The starting design is an antibody Fv modelled against small ribosomal subunit protein eS6 from Candidatus Bathyarchaeota, with all three loops of both its heavy chain (HC) and its light chain (LC) touching the target. Every structure and binding effect here is a computed prediction, and none is an experimental finding.

Target: MPVLIISDPENGTSRKVEIDDQRLRSLVGTRIGSTIDGAVAEMQGYKLKLTGGTDKDGIPMRPDVHGSVKTSVVLSGGVGYKPKNKGEKKRKMVRGNTVNTDTTYLNFTIVDKPKGRKKEEQEPEPEPEPEIDEEEVEEQE

Starting design: VH: QVQLVQSGAEVKKPGASVKVSCKASGYTSTDYYLNWVRQAPGQGLEWMGEIFLENGSTYYDEKFQGRVTMTRDTSISTAYMELSRLRSDDTAVYYCARGDDYGGISLLYWGQGTTVTVSS VL: DIQMTQSPSFLSASVGDRVTITCRASQSIVFVLAWYQQKPEKAPKRLIYKADILDSGVPSRFSGSGSGTEFTLTISSLQPEDFATYYCQQILNPPATFGQGTKLEIK

Predicted starting complex, target first:
């Protein structure tokens, strides 16, 4: 039931990809900020950057905590803690920056797409394609 | 082809510092960790620390904390490891290394090594 | 810190022998372990990553196995070019510690 959330910053879109545990195995050891080949998500030729995630218990990964396990840290803010009072700190359970077998919700951003794949006709929408009344003239080759 | 080419051998006196460079070619991405590993004569491999090339964030083995500084200059694809307050037991070959897209952070690409000799 | 202990530290064997080198972690590293071969005055060469995946170009006589805390590297029929020092490394949690090495020499 591992899930990848893969964001495309060029389009402002994201997609959800469910993977099996064997494919999650291929991601074990990946750290927040690192790039991987997109083959694990059937996006061969893409490069994906790990930006965060949560484990099966909902505990979030923090980029500034090293390792792959849950640990208790004193936080002044950021991921996992929002102080009620200025300067208040609290010991919270967080997850390290490295994927393990129980970090089952992972967030990636597309940072590179297959070379040589130009968008020729994939995204028609924003354009008023129809206003191409000259198409009737051009179609007479 | 990823290649890591290190600076040349160094001879230093105790108490000095050394700065070893590692120049990368064959890739342009900075979304990789670069590792530094040393090996004293006749001894095993010793992990020293890592730097994330994109933002310069570092993690050092505790035994080098306070003496090692890892930096990078992404404009020339070069990383640096500086070790200060050298002692005779810092005599070693120093390697830079990084991973690939498939092996995670395990070290596929290695520099040729830089011999640092610390003698009085 | 996770300690990695290799055994044996030294191994003498003949061409054609089957050899096995073990590596133990002081706590579970799941399977985030690599094996390296190093010849004199050369940089290490990665052979296996994630415990059991052979790198491209590595001969099929090399194999890896294990998970958790115990791992093995096996060479099924030793060749002359396999005489070297072998290291394991855990990469799950920094510091990314190496085993102390196993020197494999010709008998």

Numbering runs sequentially along each chain. HC D31, E50 and D101 form salt bridges with target K49, R31 and K47 respectively, while HC aromatic rings rest on target R31, G33, D37 and H66. LC F31 lies against target R25 and V28, LC D52 pairs with that same arginine, and LC L92 and N93 meet target S68.

What does LC I91W + N93F do to the starting design?

Prediction: It greatly diminishes binding. LC I91 only grazes target R31, but LC N93 hydrogen-bonds to target S68, which a phenylalanine side chain cannot do. The mutant has no reliable modelled placement, so lost bonds and added bulk are only possible causes.

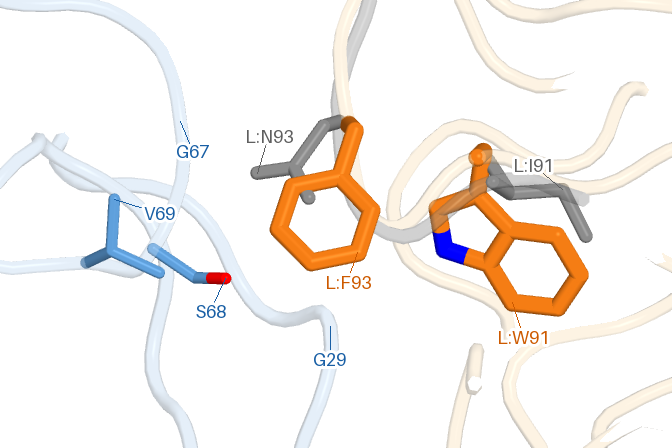
LC I91W + N93F near target G29, G67, S68 and V69, with old side chains gray, new ones orange and target residues blue. The close-ups each come from a single predicted structure, whose polar contacts are dashed; some don't hold up in repeat predictions, and the text doesn't count them.

How does HC D31Y fare?

Prediction: Binding is expected to diminish. The tyrosine lies against target I32, G33 and K49 but gives up the salt bridge to that lysine, and HC D101 loses its bridge to target K47. New contacts at target H66 apparently do not compensate.

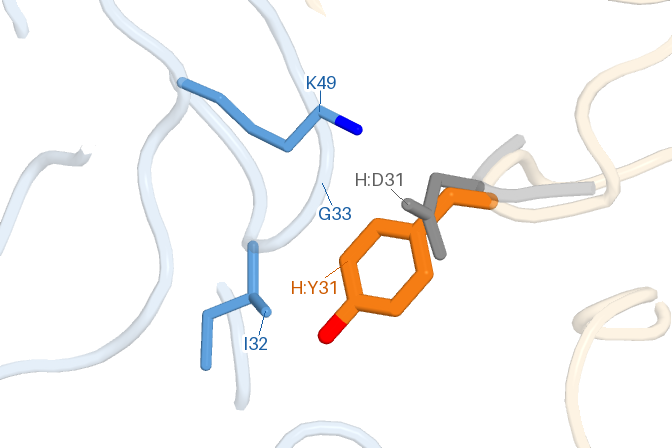
HC D31Y beside target I32, G33 and K49, with the old binder laid onto the new pose.

What about HC Y33T + F52V?

Prediction: This pair is predicted to diminish binding. The rings resting on target R31 and G33 give way to a threonine that hydrogen-bonds to target S34 and a valine with only glancing contacts. Smaller side chains probably cover this surface less well, and LC D52 also loses its salt bridge.

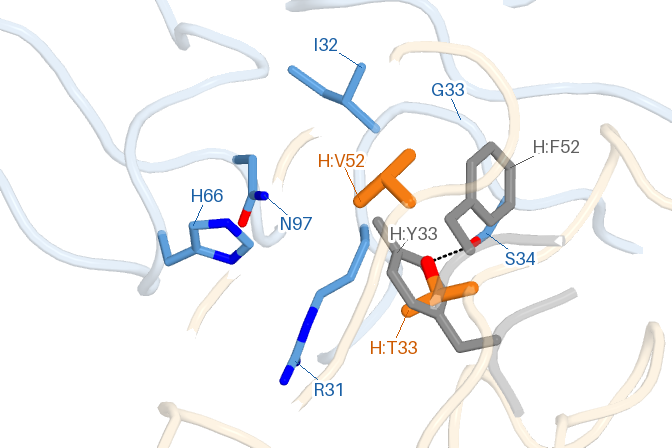
HC Y33T + F52V among target R31, G33, S34 and H66.

What follows from LC V30E?

Prediction: The substitution is predicted to boost binding, and this mutant becomes the running best. Valine hardly reaches target N100 and T101, whereas glutamate sits against both and hydrogen-bonds to them. A longer, polar side chain seems to suit this loop despite the like charge of target D102 nearby. Meanwhile, HC E54 replaces HC D31 as the salt-bridge partner of target K49.

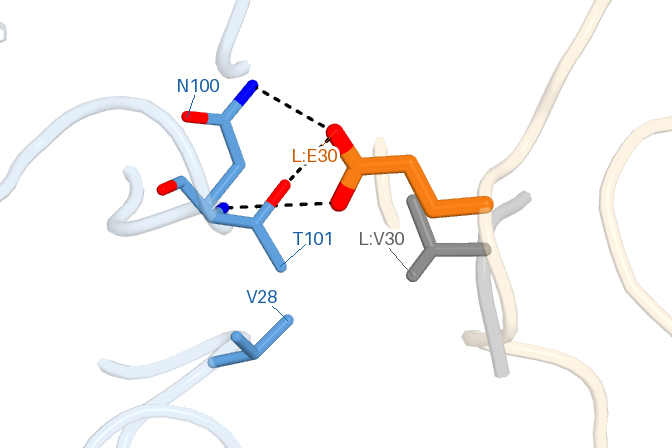
LC V30E with target V28, N100 and T101.

How does the running best respond to LC P94L?

Prediction: Modelled binding diminishes sharply. Leucine settles against target H66, which proline only brushes, and HC D31 regains its salt bridge. These contacts do not explain the result, though proline's rigidity may help shape the loop.

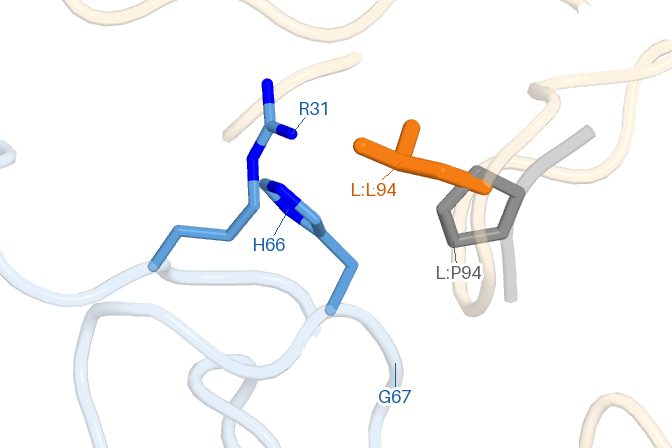
LC P94L near target R31, H66 and G67.

What happens with LC E30Q + L92E?

Prediction: Binding is predicted to diminish greatly. Glutamine keeps a hydrogen bond to target T101 but lets go of target N100. LC E92 hydrogen-bonds to target S68 in place of leucine's packing, while LC N93 loses a bond to that serine. Either substitution could be responsible.

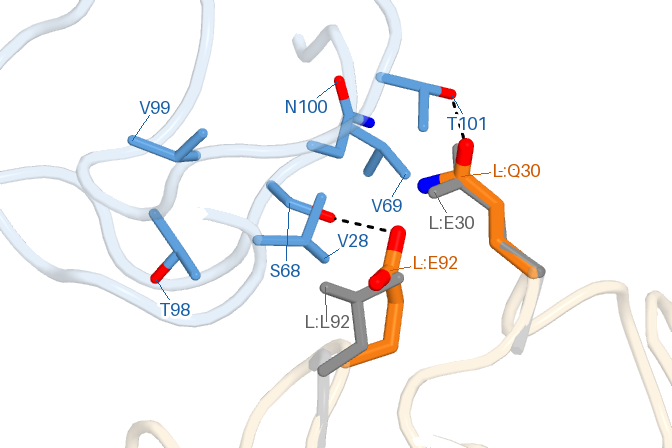
LC E30Q + L92E beside target S68, N100 and T101.

And with HC D31Y + LC F31V?

Prediction: The pair is expected to diminish binding markedly. HC position 31 trades hydrogen bonds with target T35 for contact with target G33 and K49. LC V31 has no steady partner, where phenylalanine covers target R25, V28 and T101. The binder shifts and loses its bridges to target K49 and R25, perhaps for want of that ring as an anchor.

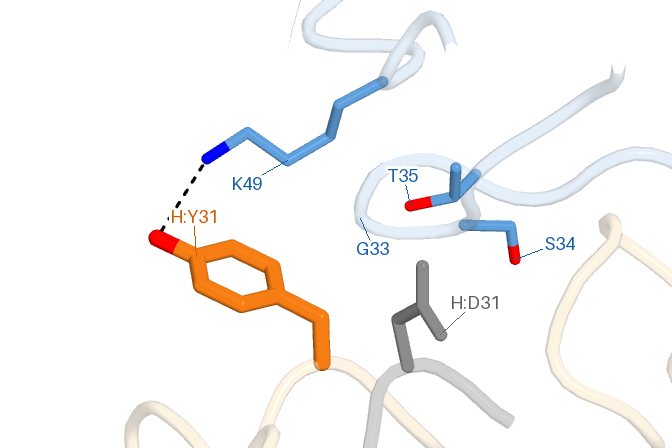
HC D31Y with target G33, S34, T35 and K49.

What is the effect of HC E50R + LC N93R?

Prediction: Computed binding diminishes steeply. Arginines replace both the acid paired with target R31 and the asparagine bonded to target S68. Repulsion from target R31 is plausible, but the mutant's placement is too uncertain to show new contacts.

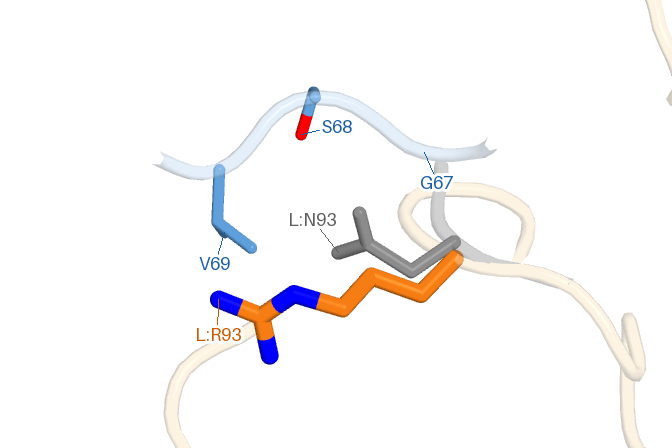
LC N93R near target G67, S68 and V69, with the mutant laid onto the earlier design's pose.

Where does HC G103S + I105Q lead?

Prediction: It is predicted to boost binding, and both substitutions join the running best. HC position 103 has no steady contact before or after, and glutamine, like isoleucine, only skims the target around R31. The gain may be indirect: the binder shifts, HC D101 hydrogen-bonds to the backbone of target D37, and HC Y102 meets target S26 and I36.

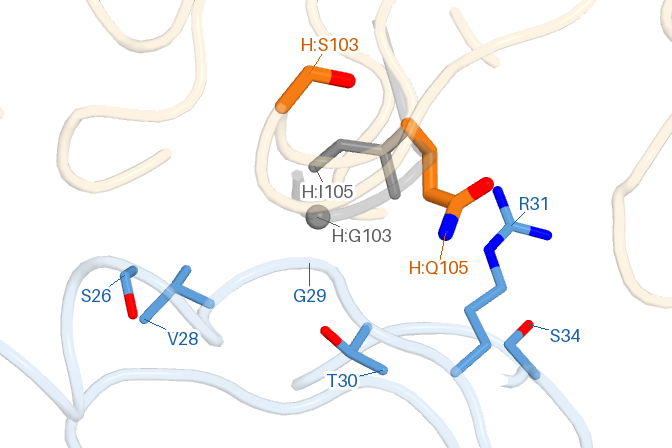
HC G103S + I105Q among target S26, G29, T30, R31 and S34.

How does LC N93I + P94E compare?

Prediction: Expected binding diminishes. The glutamate gains a salt bridge to target R31 and a hydrogen bond to target H66, but isoleucine drops the bonds to target S68, and LC E30 loses one to target T101. These losses, or the missing proline, may outweigh the gains.

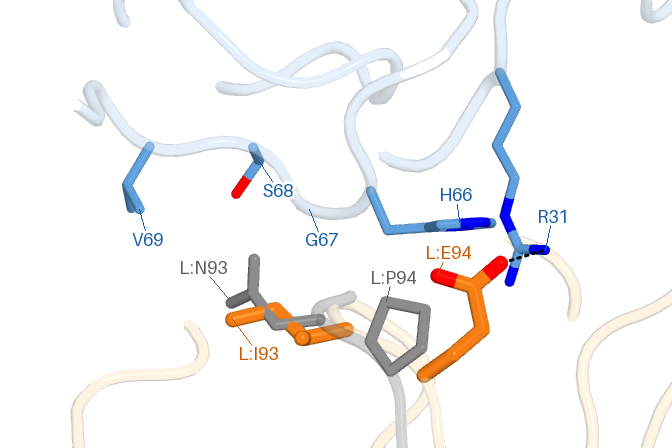
LC N93I + P94E beside target R31, H66 and S68.

What comes of HC F52M + LC L92F?

Prediction: Modelled binding is essentially unchanged, and neither substitution is kept. Methionine takes over the contact with target G33, while LC F92 reaches beyond target S68 to V28, G29, T98 and N100. A bridge to target K49 appears and one to target R25 disappears, so gains and losses may cancel.

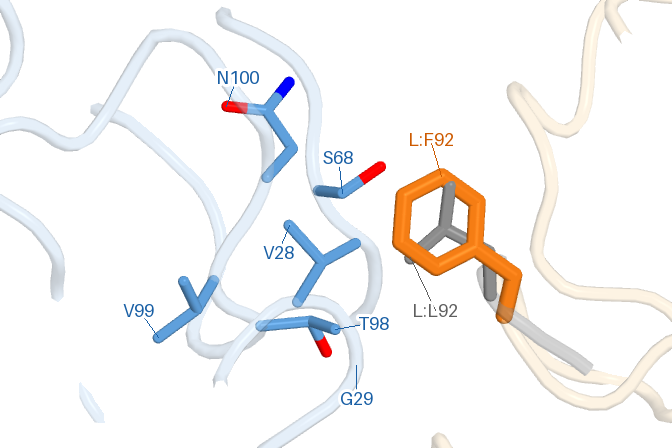
LC L92F with target V28, G29, S68, T98 and N100.

What does HC Y59F + G104R do?

Prediction: It is expected to diminish binding. Either ring at HC position 59 rests on target H66. Where glycine just brushes target V28 and G29, arginine hydrogen-bonds to the backbone of target T35. Its bulk may disturb the loop, since HC D101 and Y102 lose contacts with target I36, D37 and S26.

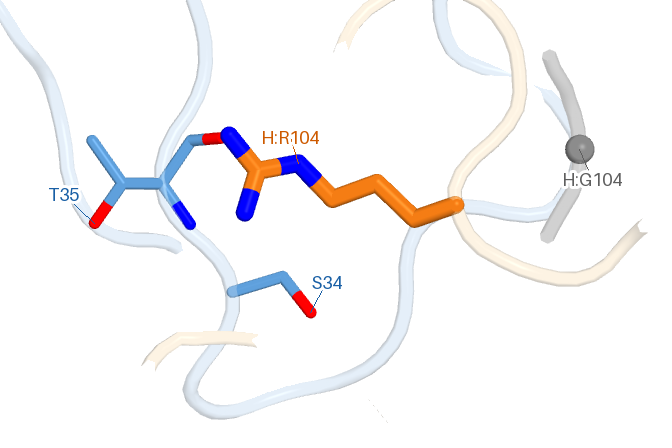
HC G104R near target S34 and T35, with the old binder laid onto the new pose.

What about HC G104R + LC E30D?

Prediction: Together they are predicted to diminish binding greatly. The arginine again reaches target T35, with the same losses along its loop. Aspartate bonds to target T101 but loses glutamate's hold on target N100, suggesting that length matters as well as charge.

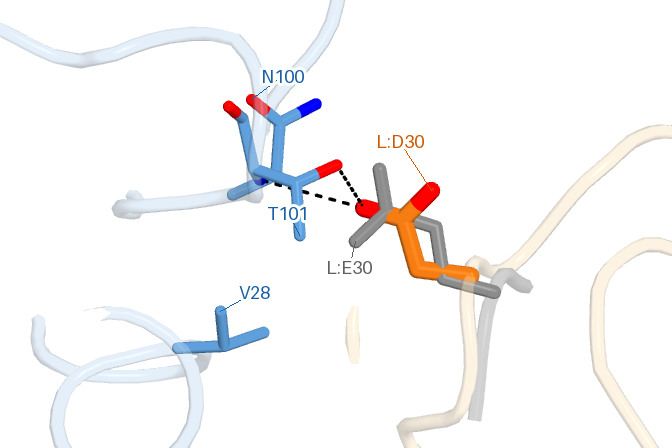
LC E30D beside target V28, N100 and T101.

How does HC Y59H + LC F31R turn out?

Prediction: Computed binding is much diminished. Histidine preserves the contact with target H66, but arginine loses phenylalanine's seat on target R25, V28 and T101. A positive charge probably suits this partly basic, partly hydrophobic patch poorly. HC D101 and Y102 lose contacts too.

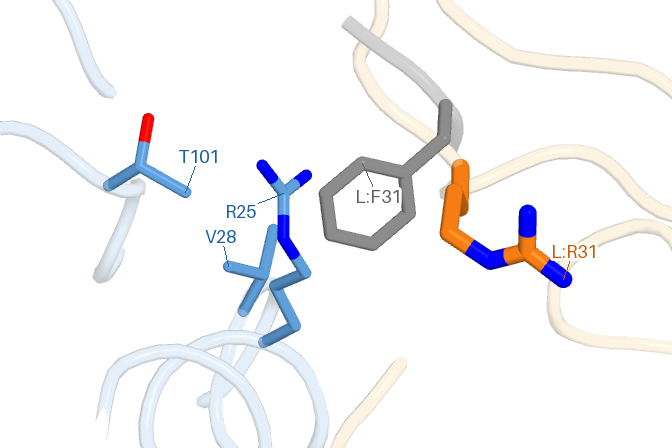
LC F31R with target R25, V28 and T101.

What happens with HC S29F + D31Y?

Prediction: The pair is predicted to boost binding and is carried forward. Neither residue at HC position 29 has a steady target contact. Where aspartate engages only target T35, tyrosine holds it through packing and a backbone-to-backbone hydrogen bond, and also lies against target K47 and V111. Because HC D31Y alone fares worse in the starting design, its value may depend on HC S29F or on the substitutions kept earlier.

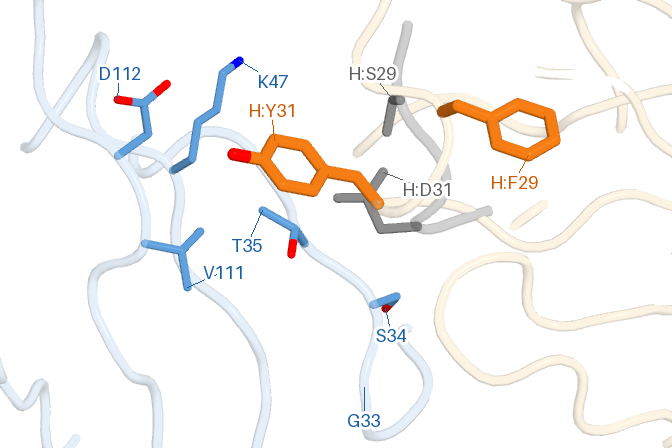
HC S29F + D31Y near target T35, K47 and V111.

The best design overall combines HC S29F + D31Y + G103S + I105Q with LC V30E. It is predicted to bind far better than the start, with a confidently modelled interface.

Final design: VH: QVQLVQSGAEVKKPGASVKVSCKASGYTFTYYYLNWVRQAPGQGLEWMGEIFLENGSTYYDEKFQGRVTMTRDTSISTAYMELSRLRSDDTAVYYCARGDDYSGQSLLYWGQGTTVTVSS VL: DIQMTQSPSFLSASVGDRVTITCRASQSIEFVLAWYQQKPEKAPKRLIYKADILDSGVPSRFSGSGSGTEFTLTISSLQPEDFATYYCQQILNPPATFGQGTKLEIK

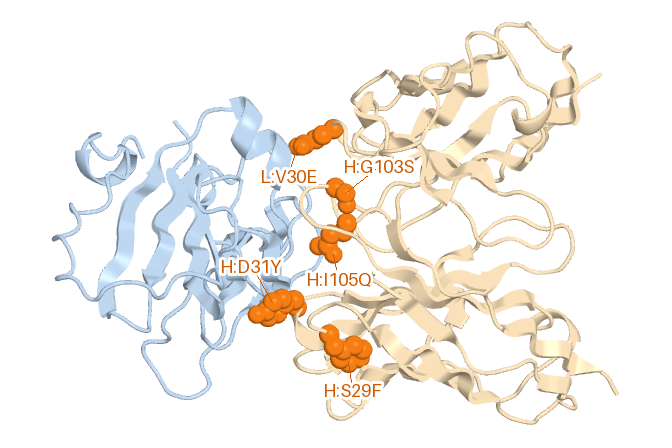
The whole final complex, with the target pale blue, the binder pale orange and side chains that differ from the start as orange spheres.

The predictions favor acids facing the target's basic residues: HC E50 at R31, HC E54 at K49 and LC D52 at R25. They favor aromatic cover from LC F31 on target R25, V28 and T101, from HC Y33 and F52 around target R31 and G33, and from HC Y102 across target S26, L27, I36, D37, A39 and V40. Methionine may also serve at HC position 52, and HC Y59 supplies a ring at target H66. The target's polar loops appear best met by LC E30 at N100 and T101 and by LC N93 at S68. HC Y31 is favored only in the final combination, and HC S103 and Q105 are supported only as a pair.

The predictions argue against leucine in place of LC P94. On the less direct evidence of paired substitutions, they also disfavor a small or positive residue at LC position 31, shortening or neutralizing LC E30, replacing LC N93, shrinking HC Y33 and F52 together, and placing arginine at HC position 50 or 104.